A binder for this site had to cover exposed hydrophobic side chains while accommodating the charged groups scattered among them. The target was an RNA-binding protein from Methanobrevibacter, possibly a single domain of it, and the starting design was a helical minibinder of 89 residues. All structures and effects on binding described here were computed, and none was checked by experiment.

Target sequence: MIHNIRYRIFVYENEDETVIIDSLCNILPTAKPDKEIAEGLTGNPITIISGKITKKRESKDFVAKLLASEDLDKDKFSKDLDKKMDKNGNLFLRLSKEAALEEKLKIVDSGDSIHLKIKIAAFPAKKEIAIPIAKELFEC

Starting design: MISAESLRRILRNPRKVRRLIRRLKRVRRSRRPLTKQQRKNITFGIRFLESVLRSGGGSDEDDNDGEYAWALEYFIAISANLLALVRQQ

Here is the predicted structure of the unmutated complex.
């Protein structure tokens, strides 16, 4: 039910890149991220960690972990699905970096986070087709 | 030097967004040698800024939109590079 999971994480000057990659791997264990260095607005470097997971088993494991999370508000998640889905059937989630270090999946709506872009397996790849698939996938 | 918050304020002003698009397009059209990454960043920047104009983006509601946040944080991260290219015209 998921084609891929794309991720982006921004590592700022005061953060430890190794710690951030550990948090990513706690959530997506097979992640092999690309790194890009940007200068940043203050002149301090920002490391952009990004990549894509395509393995069906890992996507299933991620969904199972999210559904088992004690921090998941299923009613809010269900209500927010339409707002978090783009026209091409990508579901956008943001996860707490700090919670991920403790192997917890906590959805956040603002602030510094692990950005996920989850391509729902809709055929054709349209929002109206993807929403009912995502509702079934996440038991909404 | 421009802050992330000042950049967000620019994104809420359509006149400034259109001006930045025009300046980036001018850099892209110039005879100036650009790296592959610089061209990719310019193309992303133009597309992102145009999407802001189409959606009426940059509002407080958009800060919580996951799709917007995905693109915005990347744009902020590369914006110093983009602004440097624009200043060198």
């Amino acid at each position: 039910m998921i084609h891929n999971i794309r991720y982006r994480i921004f590592v700022y000057e005061n953060e430890d890149e190794t710690v951030i990659i550990d948090s990513l791997c706690n959530i997506l264990p097979t992640a092999k991220p690309d790194k890009e260095i940007a200068e940043g607005l203050t002149g301090n470097p920002i490391t952009i960690i990004s990549g894509k997971i395509t393995k069906k088993r890992e996507s299933k494991d991620f969904v199972a972990k999210l559904l088992a999370s004690e921090d998941l508000d299923k009613d809010k998640f269900s209500k927010d699905l339409d707002k978090k889905m783009d026209k091409n059937g990508n579901l956008f989630l943001r996860l707490s970096k700090e919670a991920a270090l403790e192997e917890k999946l906590k959805i956040v709506d603002s602030g510094d986070s692990i950005h996920l872009k989850i391509k729902i397996a809709a055929f054709p790849a349209k929002k109206e087709i993807a929403i009912p698939i995502a509702k079934e996938l996440f038991e909404c | 030097m421009i802050s992330a918050e000042s950049l967000r304020r620019i994104l809420r002003n359509p006149r400034k967004v259109r001006r930045l698009i025009r300046r980036l397009k001018r850099v892209r059209r110039s005879r100036r040698p650009l790296t592959k990454q610089q061209r990719k960043n310019i193309t992303f920047g133009i597309r992102f800024l145009e999407s802001v104009l189409r959606s009426g983006g940059g509002s407080d509601e958009d800060d919580n939109d996951g799709e917007y946040a995905w693109a915005l944080e990347y744009f902020i991260a590369i914006s110093a590079n983009l602004l440097a290219l624009v200043r060198q015209q």

The binder's fifth helix lay across the target's strands. Binder W70 sat among target R6, Y7, R8, F92, H115, L116 and K117, while binder Y74 rested against target R8, F10 and I48 and hydrogen-bonded to E36. Target loops carrying L41 and D86 flanked this surface. Each variant was made from the working design, the best so far, and compared with it.

## Variant 1: position 64

The substitution was N to L at position 64, in the fourth helix, where asparagine grazed target D109 and S110. The variant came out behind in the prediction and was dropped.

Leucine lay against target K83, K84 and D109, and the binder shifted. Binder E73 gained a salt bridge to target R94, but W70 lost contact with target R6 and Y7 and its backbone hydrogen bond to R8. The new peripheral contacts probably did not repay that disturbance.

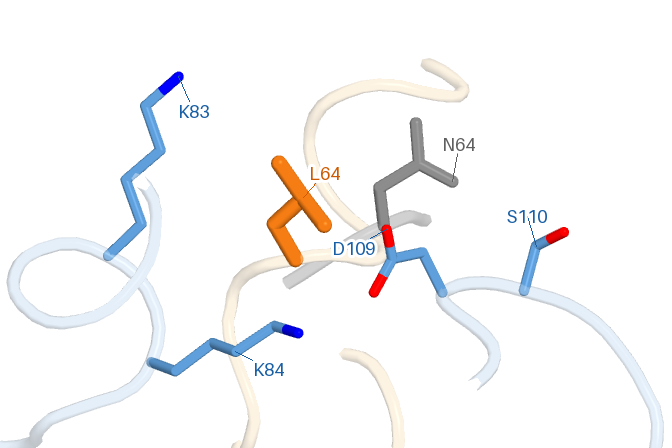
N to L at position 64 near target K83, K84, D109 and S110, with the old side chain gray, the new one orange and target residues blue. Throughout, dashed lines are the polar contacts of just the one model drawn; the text counts only contacts that most of the models share.

## Variant 2: position 77

Alanine in the middle of the fifth helix nestled against target F10 and I48. Changing A to P at position 77 brought a large predicted loss.

The model could no longer place the binder reliably. Proline lacks the amide hydrogen needed for helical hydrogen bonding, so it may have distorted the main binding helix.

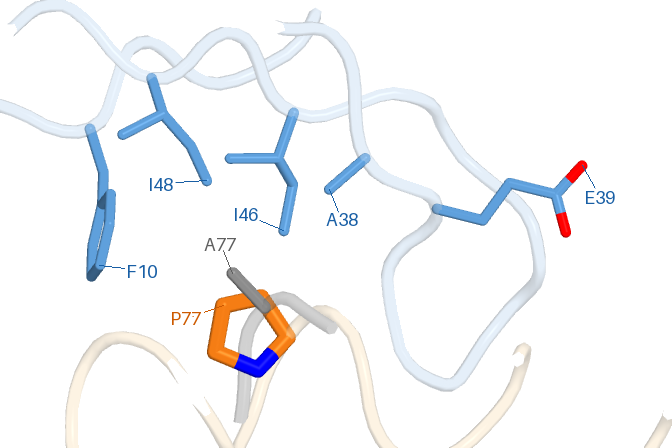
A to P at position 77, with target F10, A38, E39, I46 and I48.

## Variant 3: position 81

Further along that helix, N to T at position 81 replaced a residue that only brushed target E39. This variant scored above the working design and took its place.

Threonine's contact with E39 was just as light. Elsewhere, binder Q37 and N41 engaged target E36, and binder A80 reached target L41. The benefit may have come from a subtle reseating, since the local contact did not explain it.

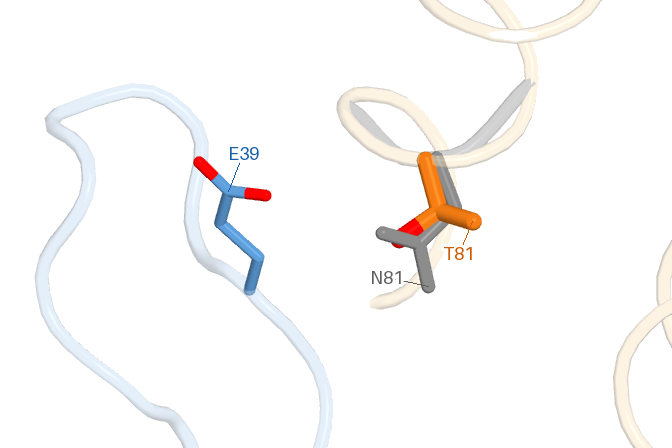
N to T at position 81, beside target E39.

## Variant 4: positions 67 and 79

This variant combined E to Q at position 67 with S to A at position 79. The glutamate lay against target F92, close to the like charge of D86, and the serine skimmed target L41. The pair gave a predicted gain, and both were kept.

Glutamine preserved the F92 contact without the negative charge, and alanine settled against L41, although some binder contacts with target E36 lapsed. Relief of repulsion and a better hydrophobic match were both plausible, but neither substitution was tested alone.

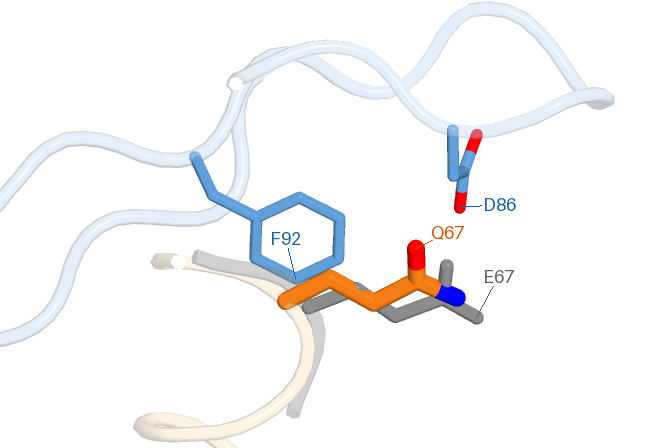
E to Q at position 67, with target D86 and F92.

## Variant 5: position 51

In the third helix, S to V at position 51 altered a residue with no lasting hold on the target. By the model, the variant was less likely to bind.

Valine made no stable contact either. Binder Q37 and N41 regained contacts with target E36, while Y74 drew back from E36 and A79 from target L41. Any cause was presumably indirect, perhaps valine's poor fit to a helix.

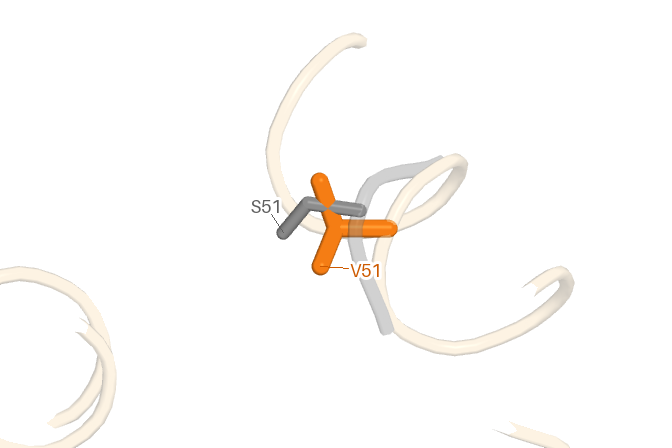
S to V at position 51, with no target residue near enough to draw.

## Variant 6: positions 7, 37, 41 and 79

The substitutions were L to F at position 7, Q to M at position 37, N to D at position 41 and A to W at position 79. Binder L7 grazed target L41 and A79 rested on it; binder Q37 hydrogen-bonded to target E36, with N41 just within reach. The variant scored far below the working design.

Both new aromatic residues met L41, and W79 formed a backbone hydrogen bond with target E39. However, methionine gave up the hydrogen bond to E36, and aspartate brought a like charge beside it. That mismatch may have outweighed the added contacts, though no single cause was isolated.

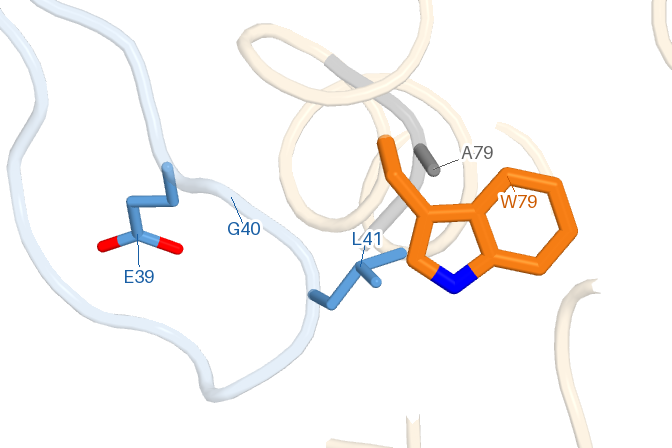
A to W at position 79, with target E39, G40 and L41.

## Variant 7: positions 4, 37, 73 and 80

Next came A to L at position 4, Q to K at position 37, E to Y at position 73 and A to M at position 80. Binder A80 touched target L41, as did A4 faintly, and Q37 hydrogen-bonded to target E36. Binder E73 lay on target F10 and hydrogen-bonded to Y12 and H115. Together the substitutions were predicted to be very harmful.

No dependable binding arrangement emerged. Crowding at 73 or 80, or the loss of glutamate's hydrogen bonds, could have contributed.

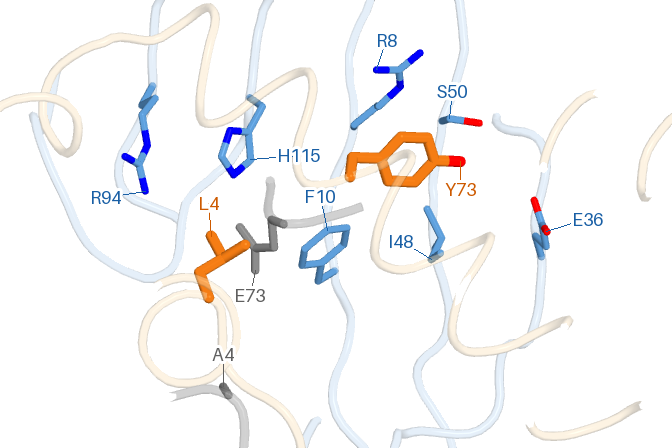
E to Y at position 73 and A to L at position 4, with target residues including R8, F10, R94 and H115.

## Variant 8: positions 67, 73, 77 and 80

The fifth helix received Q to N at position 67, E to W at position 73, A to V at position 77 and A to K at position 80. The original residues contacted target F92 (from 67), F10, Y12 and H115 (73), F10 and I46 (77), and L41 (80). The predicted loss was large.

The binder's placement was again uncertain. Three side chains grew on a closely fitted face, which suggested crowding without identifying the culprit.

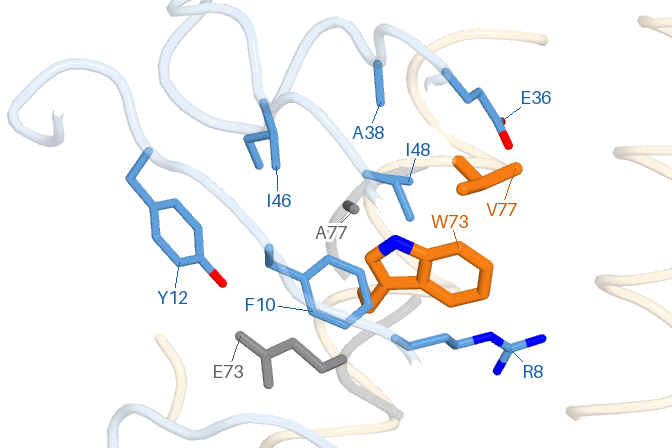
E to W at position 73 and A to V at position 77, laid onto the earlier design's pose near target R8, F10, Y12, I46 and I48.

## Variant 9: position 86

Near the binder's C terminus, V to I at position 86 changed a residue that stayed clear of the target. The prediction was essentially unchanged, so the working design stood.

Isoleucine also stayed clear, as might be expected of so conservative a substitution.

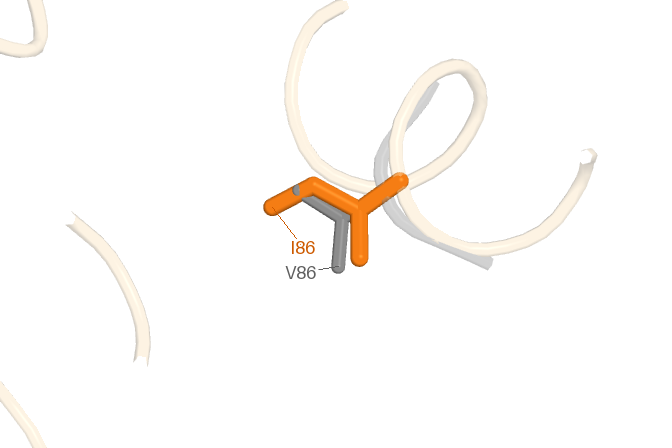
V to I at position 86, with no target residue close enough to show.

## Variant 10: position 1

The binder's first residue leaned on target T42. Changing M to G at position 1 was predicted to be harmless but no help, and it was not kept.

Glycine merely brushed target L41, suggesting that methionine's contact contributed little.

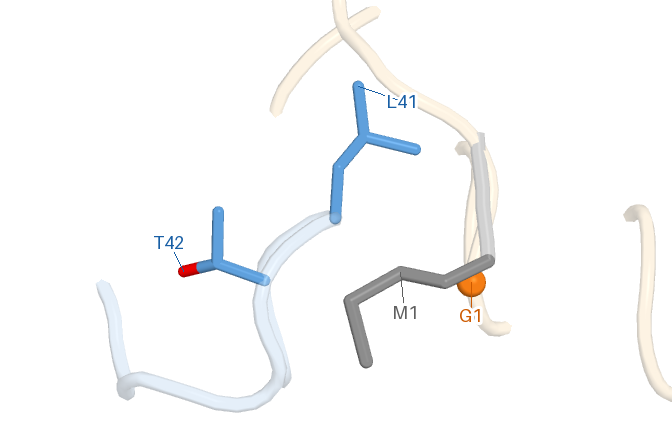
M to G at position 1, with target L41 and T42.

## Variant 11: positions 1 and 66

Here M to G at position 1, removing the side chain beside target T42, accompanied G to P at position 66, where glycine grazed target F92. The variant scored level with the working design and was set aside.

Proline met target K84, F92 and R94, and binder Q67 reached target D86, yet these contacts brought no net benefit. Proline was probably tolerated because it sat at the start of the helix, where its missing amide hydrogen mattered little.

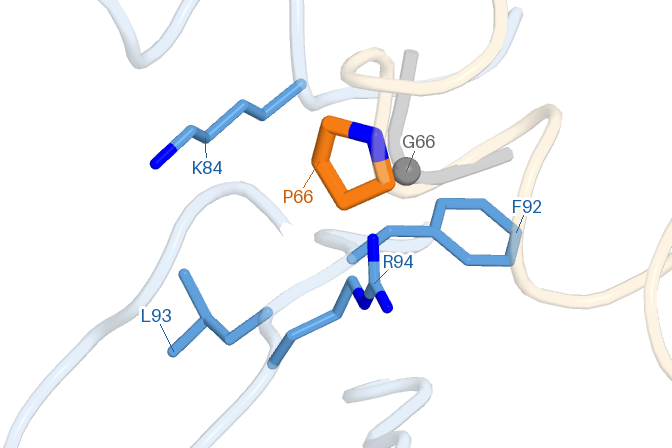
G to P at position 66, with target K84, F92, L93 and R94.

## Variant 12: positions 66, 80, 83 and 86

This variant joined G to P at position 66, A to G at position 80, L to F at position 83 and V to I at position 86. Binder G66 skimmed target F92, A80 rested on target L41, and L83 and V86 made no persistent contact. It came out ahead in the prediction and became the working design.

Proline fitted against target K84, M85, D86 and F92, while G80 formed backbone-to-backbone hydrogen bonds with target E39 and G40. Binder F83 grazed L41, and I86 remained free of the target. Some contacts lapsed, including binder E73's hydrogen bond to target Y12. Removing the methyl group at 80 may have let the backbones approach. The earlier neutral results at 66 and 86 pointed toward 80, 83 or a combined effect, without settling the credit.

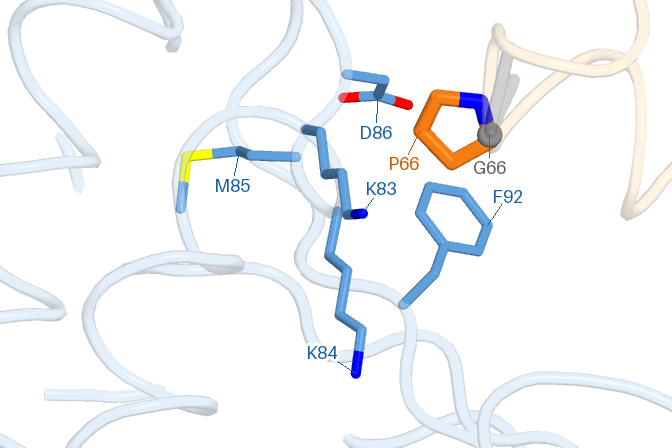
G to P at position 66, with the old binder laid onto the new pose beside target K83, K84, M85, D86 and F92.

## Variant 13: position 64

The substitution N to D at position 64 replaced an asparagine now in slight contact with target K83. It made no appreciable predicted difference and was not adopted.

Aspartate only brushed K83, with no salt bridge evident. Together with the leucine result, this suggested that a small polar residue suited the position.

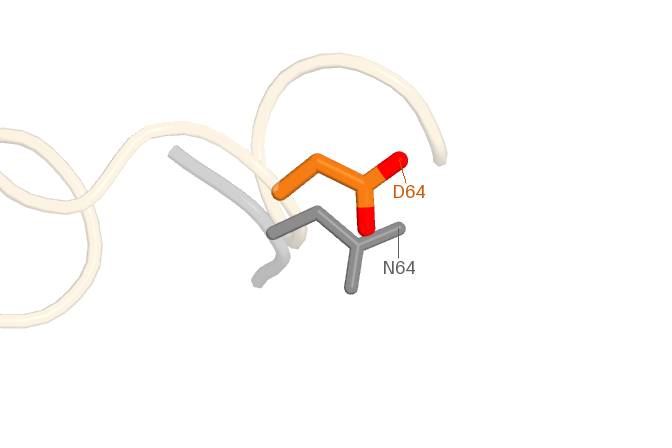
N to D at position 64, with no target residue within drawing range.

## Variant 14: positions 2, 76, 77 and 80

The substitutions were I to F at position 2, I to K at position 76, A to G at position 77 and G to S at position 80. Both isoleucines contacted target L41, A77 sat against target F10 and I48, and G80 hydrogen-bonded to the backbone of target E39 and G40. By the model, the variant was far less likely to bind.

It found no trustworthy position on the target. Charge beside L41, a loosened helix at 77 and added bulk at 80 were all possible causes.

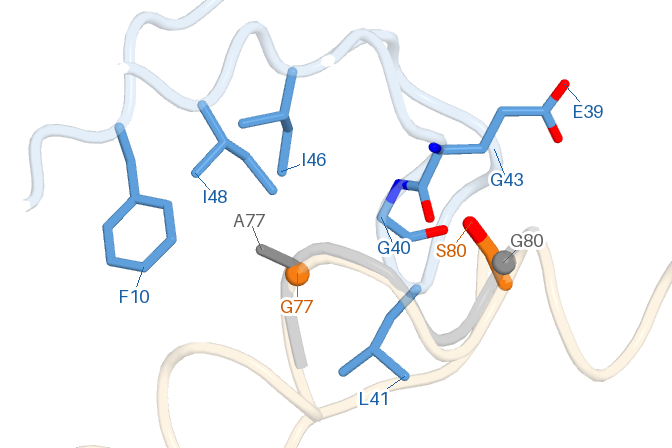
A to G at position 77 and G to S at position 80, laid onto the earlier design's pose near target F10, E39, G40, L41 and I48.

## Variant 15: position 38

In the third helix, Q to L at position 38 changed a residue that did not engage the target. The predicted effect was neutral, leaving the working design in place.

Leucine found no partner either. A hydrogen bond appeared between binder E73 and target H115, without evident benefit.

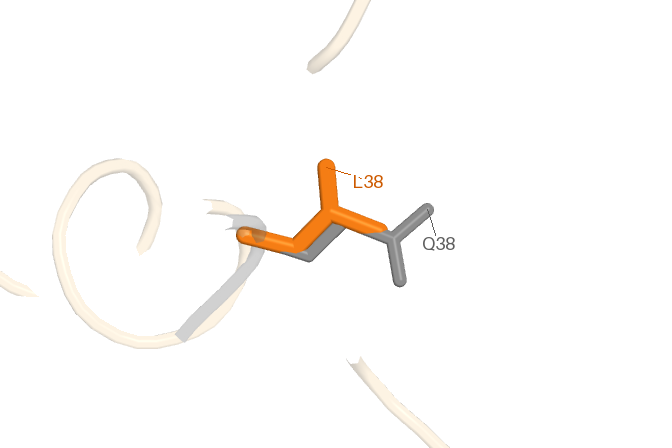
Q to L at position 38, with no target residue near enough to appear.

## Variant 16: positions 6 and 59

S to E at position 6, in the first helix, was paired with S to G at position 59, in a loop. Neither serine had a regular target contact. The variant scored about even and was not retained.

Both replacements also remained outside the interface, which probably explained their tolerance.

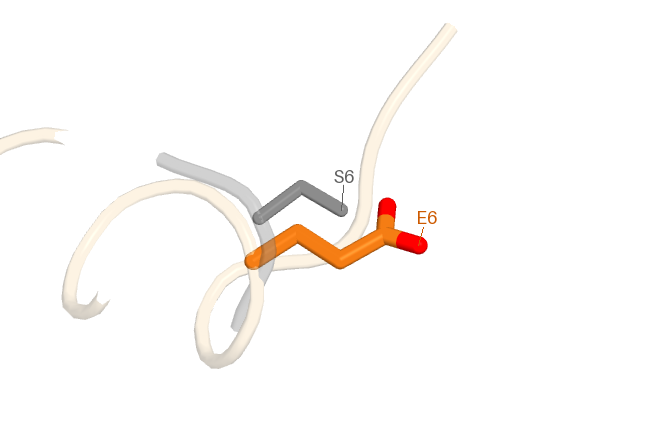
S to E at position 6, with no target residue close enough to draw.

## The resulting design

Variant 12 was the best overall and scored far above the starting design, with a confidently modeled interface. It carried P66, Q67, A79, G80, T81, F83 and I86.

Final design: MISAESLRRILRNPRKVRRLIRRLKRVRRSRRPLTKQQRKNITFGIRFLESVLRSGGGSDEDDNDPQYAWALEYFIAIAGTLFALIRQQ

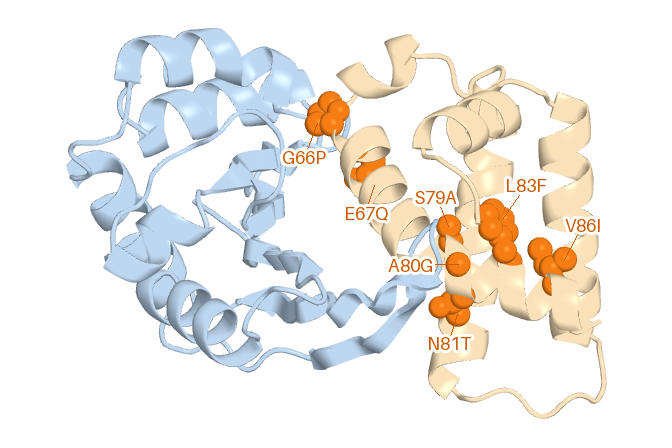
The whole final complex, with the target pale blue, the binder pale orange and side chains that differ from the start as orange spheres.

The predictions favored an intact fifth helix with large and small residues in particular places. Binder W70 filled the area around target R8, F92 and K117, and Y74 covered target I48 while hydrogen-bonding to E36; neither was substituted, so their importance was inferred from contacts. Binder E73 lay on target F10 and formed a salt bridge with R94. Alanine at 77 fitted against target F10 and I48, and every variant that replaced it fared much worse in the model, though only proline was tried alone.

Around this center, the favored design placed proline at 66 and neutral glutamine at 67 near target D86 and F92, with glycine at 80 and threonine at 81 along the backbone of target E39. Hydrophobic binder residues I2, L7, I76 and A79 surrounded target L41, and the amides of binder Q37 and N41 hydrogen-bonded to target E36. The predictions argued against proline in mid-helix, leucine at 64 and valine at 51. More tentatively, because the evidence came from combined substitutions, they favored avoiding bulk at 73 and 80, charge beside target L41, and acidic residues next to target E36 or D86.